# Side-chain variants of a nanobody against a tomato TF-B3 domain-containing protein

The target is a TF-B3 domain-containing protein from Solanum lycopersicum.

Target sequence: GRRKAITCKVRNVHDKYGADIFRSGRATQPKNPYFVAKMRAKMRNQLYVPIDVVRDYKLELPPTMIIRDSVGREFETKVNKWSNGTTWLVGGWRNLCRWNLVEKDDRCICEFVRGKCGRVLYLQIQVLYEGSNSHRNNK

Starting nanobody, numbered sequentially along the chain: EVQLVESGGGLVQAGGSLRLSCVASGITVGSAKLAWYRQPPGNERDWVATIGSSSIYYADSVKGRFTVSRDNAKNTLYLQMNSLEPEDTATYYCWDLVNKIWGQGTLVTVSS

A model of the two together, with the target as the first chain:
């Protein structure tokens, strides 16, 4: 039988918060494994890493990893794995959010940049600002 | 088109004060998400402060000494720098977080 139809690409329409961004050209869809997070107020303290992204791309997430913002600043972040199978980034994530003024309803494109043997070298973050100043100009 | 132009840098004695300006065009400073960064000689750009419509965050190294403010009538972002130390010597940049635009920078030199 064919198993080609079972290969689910996480960049497809299953990307709940990214489809309109990529279709409109506001950002380029990453070629590396990625997810798009839509920020709620509490998410500035910790970032959920979707389990299907980890599983489907066979990502190896170390206990501590680097996240990088759009100006190249790096933040050391702890990877917490909970008993319910969920993975969360904490510590450095909060600092990245402060430095980049990540607020409610902003979206973050989170791209896993990998080295050899699938080991994640860092998570590249691009913030897409929603809200007043992203659609407001000087009028 | 968004443009950011910094000014106000110069030579100052330790303990002194300077006010930097970032004049913006193409955005409304009063509602914009903006930041100050600095690049010490031979080093990476370091975050100084971030200001949005209701939030201001400062790097630990400048808290209590630096204050960010804005003048909406002049469409200008300010960085008031007090109690300057030689370690504050850097080129200071204004950054538009949304449009990803840097200014050209203004040099601050703090002599001991």
């Amino acid at each position: 039988g064919r198993r080609k139809a079972i290969t689910c690409k996480v960049r497809n329409v299953h990307d709940k918060y990214g489809a309109d961004i990529f279709r409109s050209g506001r950002a380029t869809q990453p070629k590396n494994p990625y997810f798009v997070a839509k920020m709620r107020a509490k998410m500035r303290n910790q970032l959920y890493v979707p389990i299907d992204v980890v599983r489907d791309y066979k990502l190896e997430l170390p206990p501590t990893m680097i996240i990088r913002d759009s100006v190249g600043r790096e933040f050391e972040t702890k990877v917490n794995k909970w008993s319910n199978g969920t993975t969360w980034l904490v510590g450095g994530w909060r600092n990245l959010c402060r430095w980049n003024l990540v607020e409610k309803d902003d979206r973050c494109i989170c791209e896993f940049v990998r080295g050899k043997c699938g080991r994640v070298l860092y998570l590249q973050i691009q913030v897409l600002y929603e809200g007043s100043n992203s659609h407001r100009n000087n009028k | 088109e968004v443009q950011l132009v910094e000014s106000g840098g110069g030579l100052v004695q330790a303990g002194g004060s300077l006010r930097l300006s970032c004049v913006a065009s193409g955005i409304t400073v009063g509602s914009a998400k903006l930041a100050w960064y600095r690049q010490p000689p031979g080093n990476e750009r370091d975050w100084v402060a971030t200001i949005g419509s209701s939030s201001i965050y400062y790097a630990d190294s400048v808290k209590g000494r630096f204050t960010v403010s804005r003048d909406n009538a002049k469409n200008t972002l300010y960085l008031q720098m007090n109690s300057l130390e030689p370690e504050d010597t850097a080129t200071y940049y204004c950054w538009d977080l949304v449009n990803k635009i840097w200014g050209q920078g203004t040099l601050v030199t703090v002599s001991s």

All structures are models, and the effects on binding are computed estimates that have not been tested experimentally.

## 1. Isoleucine in place of Lys33

With isoleucine in place of Lys33 in the binder's CDR1, the modelled interface deteriorates sharply. In the starting design, the lysine rests against target Leu101 and Tyr129 and forms salt bridges with Glu103 and Asp106. The variant has no reliably modelled binding position. Isoleucine is hydrophobic but lacks lysine's reach and charge, which probably both matter at this partly acidic site.

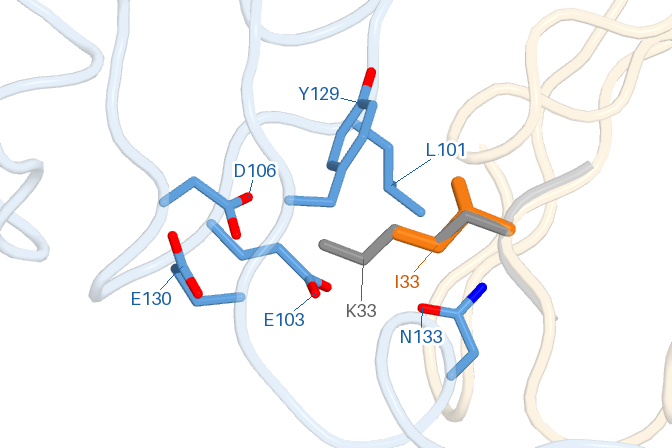
Isoleucine (orange) in place of Lys33 (gray), overlaid on the parent's pose, with target residues including Leu101, Glu103, Asp106 and Tyr129 in blue. The close-ups each come from a single predicted structure, whose polar contacts are dashed; the description keeps to bonds found in a majority of the models.

## 2. Lysine in place of Ser31

Lysine in place of Ser31 in CDR1 leaves computed binding essentially unchanged. The serine grazes target Asn133, and the lysine instead brushes His135. Neither engages this target loop firmly, and the starting design remains the parent.

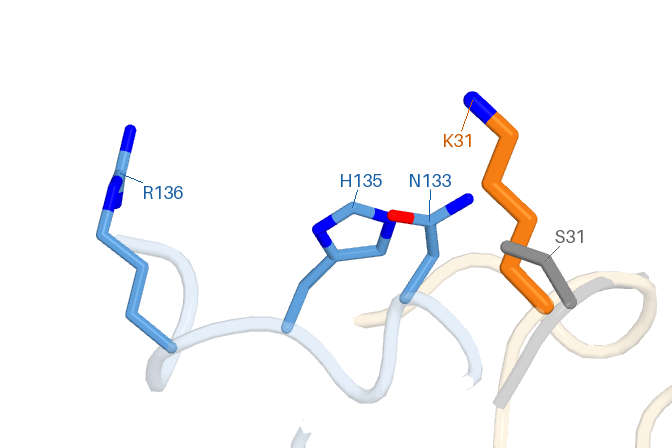
Lysine in place of Ser31, with target Asn133, His135 and Arg136.

## 3. Arginine in place of Lys100

Arginine in place of Lys100 in CDR3 is predicted to improve binding. The lysine makes marginal contact with target Ser70 and Val127, while the arginine makes similarly light contact with Ser70 and Gln126, and the binder shifts on the target. Arginine keeps the positive charge and offers a broader hydrogen-bonding group, but these faint contacts do not establish why it helps. This variant becomes the parent.

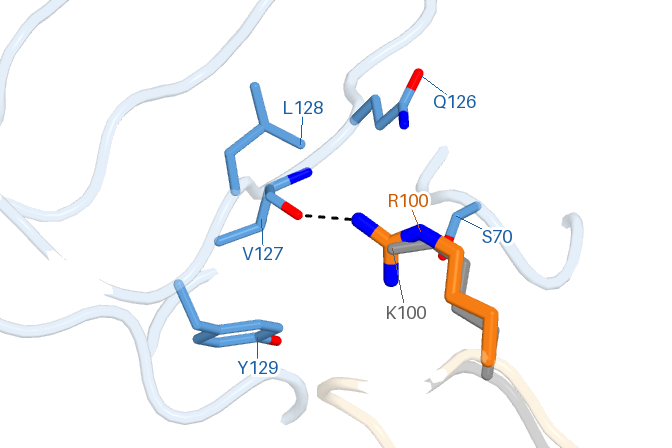
Arginine in place of Lys100, with target Ser70 and the stretch from Gln126 to Tyr129.

## 4. Lysine in place of Ser55

Lysine in place of Ser55 in CDR2 gives a predicted gain. Both side chains only skim target Leu101, and the lysine forms no salt bridge, so the contacts leave the gain unexplained. The mutation is carried forward alongside Arg100.

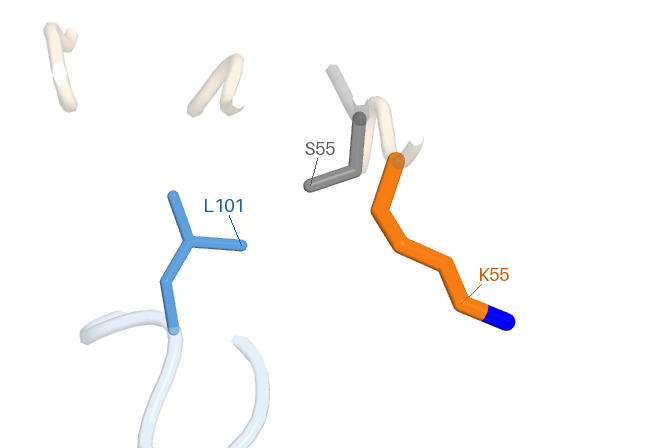
Lysine in place of Ser55, with target Leu101.

## 5. Threonine in place of Ser31

The calculation is indifferent to threonine in place of Ser31. The parent's serine lies at the fringe of target Asn133 and His135, and threonine keeps only the light contact with Asn133. Its extra methyl group apparently finds little to do here, and serine stays.

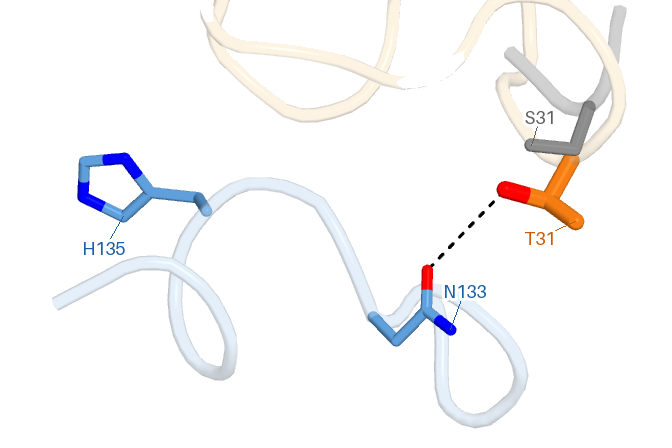
Threonine in place of Ser31, with target Asn133 and His135.

## 6. Valine in place of Gly52

Valine in place of Gly52 in CDR2 is strongly disfavored by the calculation. The glycine just reaches target Leu101, and with valine the complex cannot be modelled with confidence. A side chain here may crowd the interface or restrict a backbone conformation that glycine allows. The parent is retained.

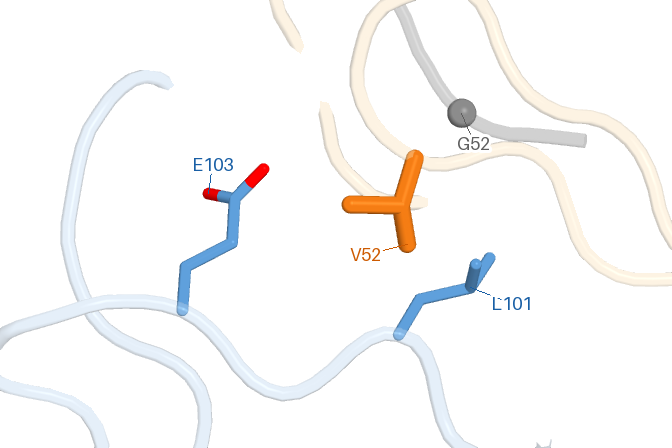
Valine in place of Gly52, with target Leu101 and Glu103.

## 7. Alanine in place of Trp95

Computed binding goes down steeply with alanine in place of Trp95 in CDR3. The parent's indole ring lies against Val71 in a target loop, whereas the variant finds no dependable binding arrangement. Alanine probably leaves this hydrophobic patch poorly covered and may also remove support for CDR3 itself. Tryptophan is kept.

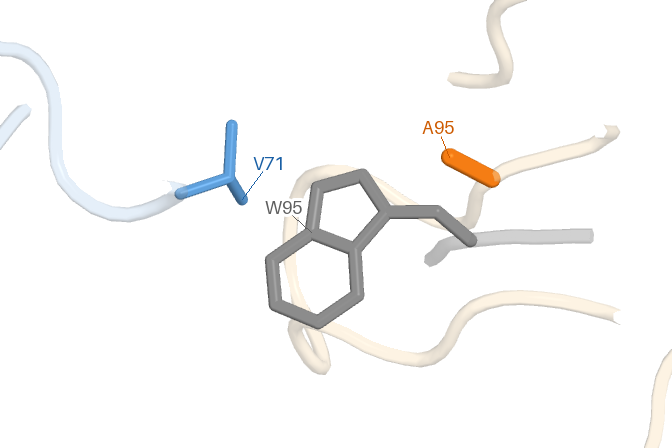
Alanine in place of Trp95, with target Val71.

## 8. Arginine in place of Lys33

Arginine in place of Lys33 produces a large predicted loss. In the current parent, the lysine lies against target Leu101 and Tyr129 and pairs with Glu103. Arginine keeps these interactions and adds packing against Glu103, a salt bridge with Asp106 and hydrogen bonds to the backbone of Leu101 and Glu130.

The richer contacts do not account for the loss. Taken with the isoleucine variant, the result suggests that the site needs lysine's slender shape as well as its charge. The mutation is dropped.

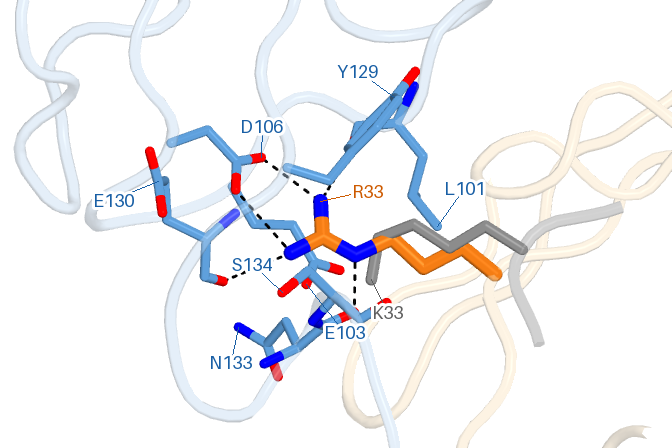
Arginine in place of Lys33, with target residues including Leu101, Glu103, Asp106, Tyr129 and Glu130.

## 9. Isoleucine in place of Leu97

Isoleucine in place of Leu97 in CDR3 is predicted to impair binding severely. Leucine nestles against target Asn100, Leu101 and Tyr129, but isoleucine holds only Tyr129. Binder Lys33 gains a hydrogen bond to the Leu101 backbone, which does not compensate. The isomers are similarly hydrophobic, so shape is the likely cause: isoleucine branches closer to the backbone and seems to fill the site less well. Leucine remains.

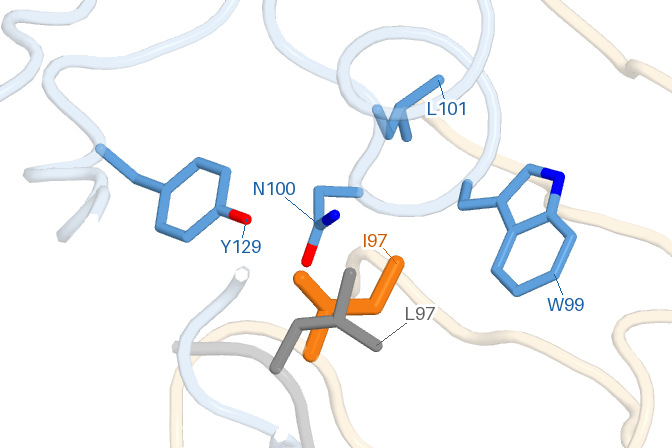
Isoleucine in place of Leu97, with target Trp99, Asn100, Leu101 and Tyr129.

## 10. Arginine in place of Leu97

The modelled interface deteriorates markedly with arginine in place of Leu97. The parent's snug contact with target Asn100, Leu101 and Tyr129 gives way to a complex whose geometry is uncertain. A long, charged side chain is probably a poor match for a largely nonpolar site that appears selective for leucine's shape. The parent is unchanged.

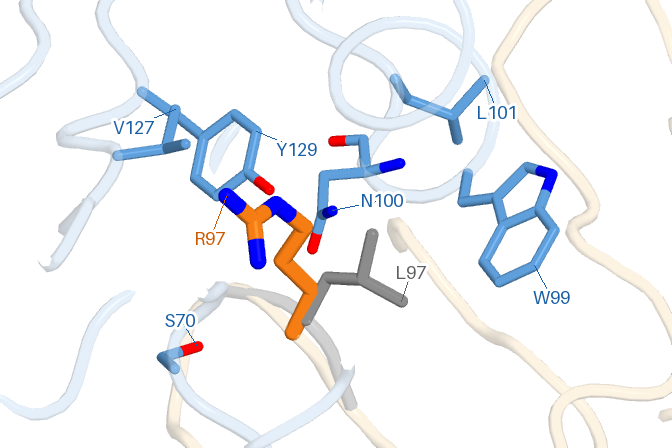
Arginine in place of Leu97, overlaid on the parent's pose, with target residues including Asn100, Leu101 and Tyr129.

## 11. Tryptophan in place of Lys33

A large predicted loss follows from tryptophan in place of Lys33. Lysine sets its aliphatic stem against target Leu101 and Tyr129 and its charged tip against Glu103, while the tryptophan variant cannot be placed reliably on the target. The rigid, neutral ring cannot form the salt bridge and is probably too bulky. As with isoleucine and arginine, lysine is retained.

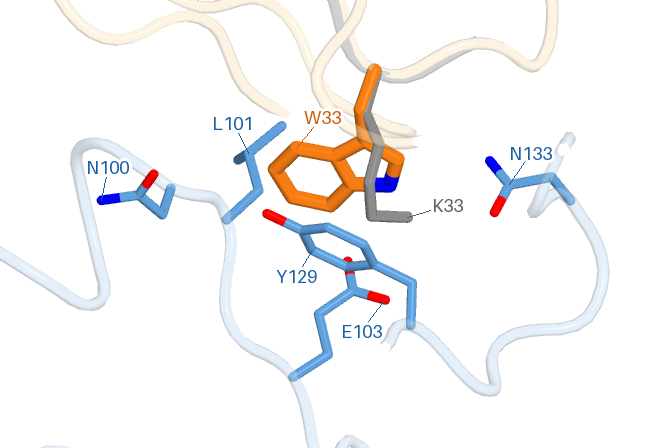
Tryptophan in place of Lys33, overlaid on the parent's pose, with target residues including Leu101, Glu103 and Tyr129.

## 12. Serine in place of Thr50

Computed binding goes up with serine in place of Thr50 in CDR2. Both residues hydrogen-bond to the backbone of Trp99, in a target helix, and sit against Leu101. In the variant, binder Lys33 also gains a hydrogen bond to the Leu101 backbone. Removing the methyl group while keeping the hydroxyl may allow a closer fit around Leu101. The new bond is unlikely to be the whole explanation, since it also appears in the disfavored Ile97 variant. Ser50 joins Lys55 and Arg100 in the parent.

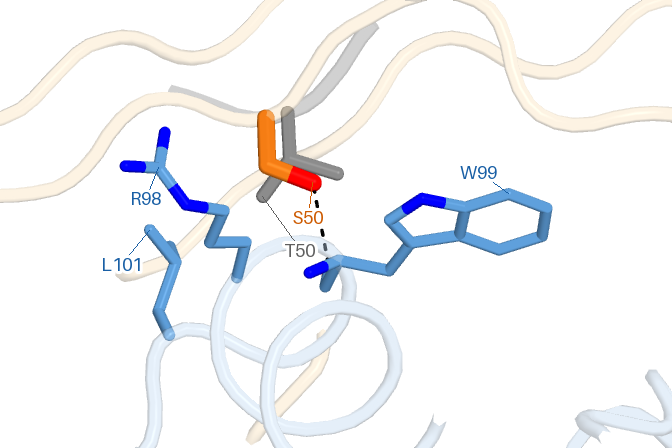
Serine in place of Thr50, with target Arg98, Trp99 and Leu101.

## 13. Asparagine in place of Arg100

The calculation strongly disfavors asparagine in place of Arg100. Arginine lightly contacts target Ser70 and Gln126, whereas the shorter, neutral asparagine has no persistent target contact. Binder Lys33 gains packing against Glu103 and a salt bridge with Asp106 without offsetting the loss. Length or positive charge may matter more at position 100 than its sparse contacts suggest, and arginine is kept.

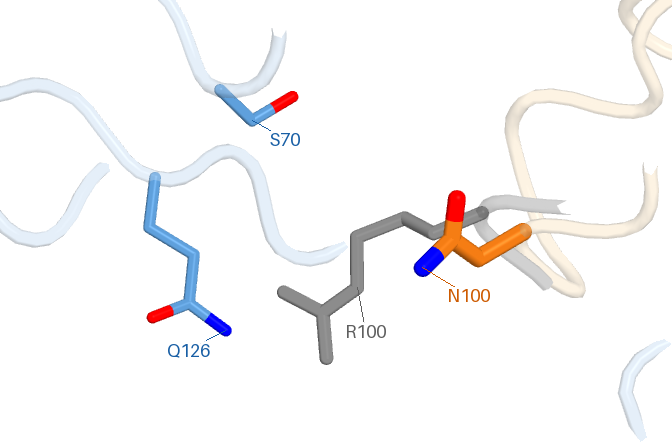
Asparagine in place of Arg100, with target Ser70 and Gln126.

## 14. Lysine in place of Ser31

In the current parent, lysine in place of Ser31 brings neither a clear predicted gain nor a loss. Serine brushes target Asn133, and lysine extends that glancing contact to His135. The position again behaves as a tolerant edge of the interface, and the mutation is not adopted.

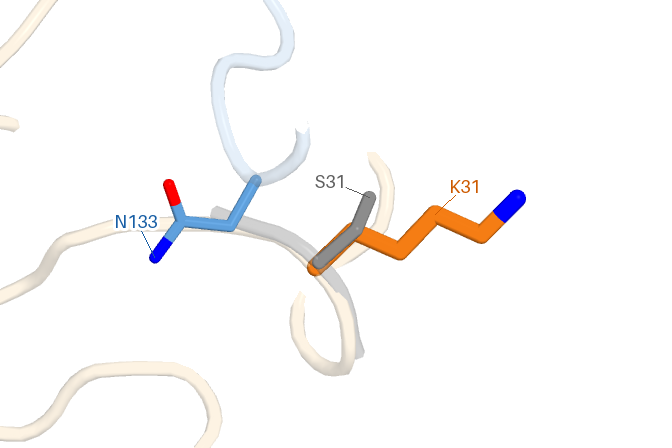
Lysine in place of Ser31, with target Asn133.

## 15. Methionine in place of Gly52

Methionine in place of Gly52 is predicted to impair binding greatly. Where glycine only grazes target Leu101, methionine presses against Leu101, Glu103 and Tyr129, and the binder shifts. Binder Lys33 loses its packing against Leu101 and Tyr129 and its hydrogen bond to the Leu101 backbone. It gains a salt bridge with Asp106 and a hydrogen bond to the Glu130 backbone, while binder Ser53 forms a backbone hydrogen bond with Glu103.

Methionine appears to take over the surface that Lys33 otherwise occupies. Together with the valine result, this suggests that there is little room for a side chain here. Glycine stays.

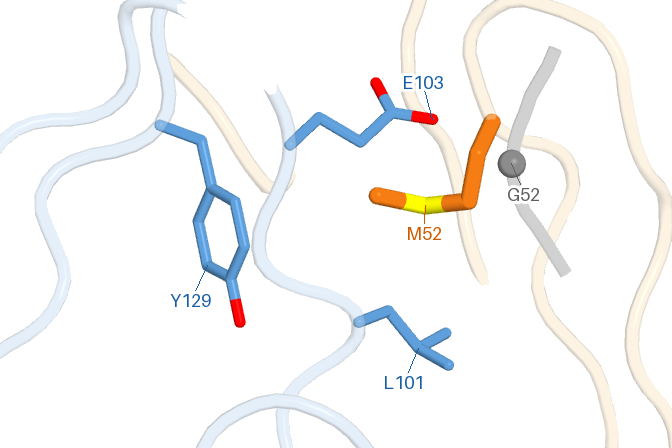
Methionine in place of Gly52, with target Leu101, Glu103 and Tyr129.

## 16. Aspartate in place of Thr28

The modelled interface holds steady with aspartate in place of Thr28 in CDR1. The threonine hydrogen-bonds to the backbone of target Asn137 in the starting design, but has no lasting target contact in the current parent. Aspartate has none either, which probably explains why its charge makes little difference. Threonine is retained.

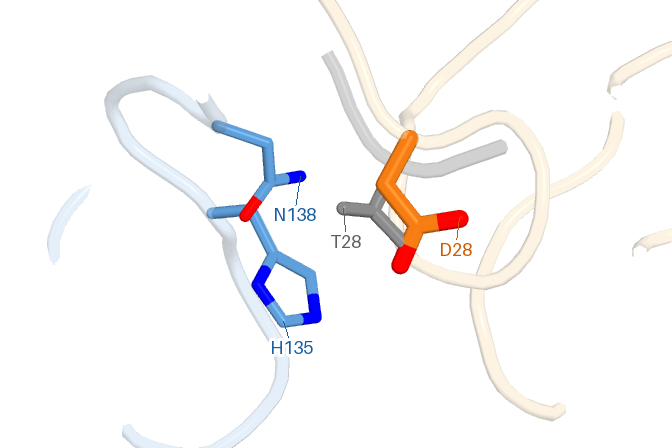
Aspartate in place of Thr28, with target His135 and Asn138.

## Final design and target preferences

The best design is variant 12, which carries serine in place of Thr50, lysine in place of Ser55 and arginine in place of Lys100. Its interface is modelled with confidence, and its predicted binding is far better than that of the starting design.

Final sequence: EVQLVESGGGLVQAGGSLRLSCVASGITVGSAKLAWYRQPPGNERDWVASIGSSKIYYADSVKGRFTVSRDNAKNTLYLQMNSLEPEDTATYYCWDLVNRIWGQGTLVTVSS

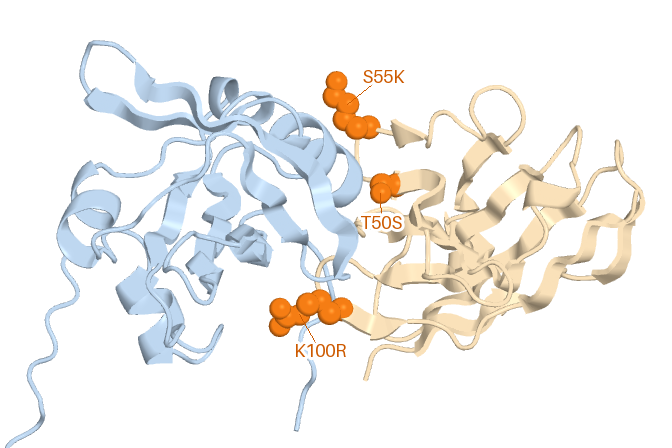
The final complex, with the target in pale blue, the binder in pale orange and the side chains that differ from the start as orange spheres.

The predictions favor a close fit around target Leu101 and Tyr129. Binder position 33 calls for lysine, which lies against both residues, hydrogen-bonds to the Leu101 backbone and pairs with Glu103. Position 97 calls for leucine against Asn100, Leu101 and Tyr129. A small hydroxyl side chain at position 50 bonds to the Trp99 backbone, and glycine at position 52 appears to leave the necessary room. Target Val71 is best covered by the large ring of binder Trp95.

Other binder residues contribute to the modelled interface, although their preferences are untested. Tyr37 and Trp102 also cover target Val71, Trp47 lies against Trp99, Tyr57 against Arg98 and Leu101, and Val98 against Tyr129. Target Arg73 forms salt bridges with framework Glu44 and Asp46 and a backbone hydrogen bond with Arg45.

At the binder's periphery, the calculation favors lysine at position 55 and arginine at position 100, for reasons the contacts leave open, and tolerates the changes tried at positions 28 and 31. It argues against replacing Lys33 or Leu97 even with close chemical relatives, adding bulk at position 52, trimming Trp95 or placing a short, neutral residue at position 100. Extra contacts alone do not secure a predicted gain on this target.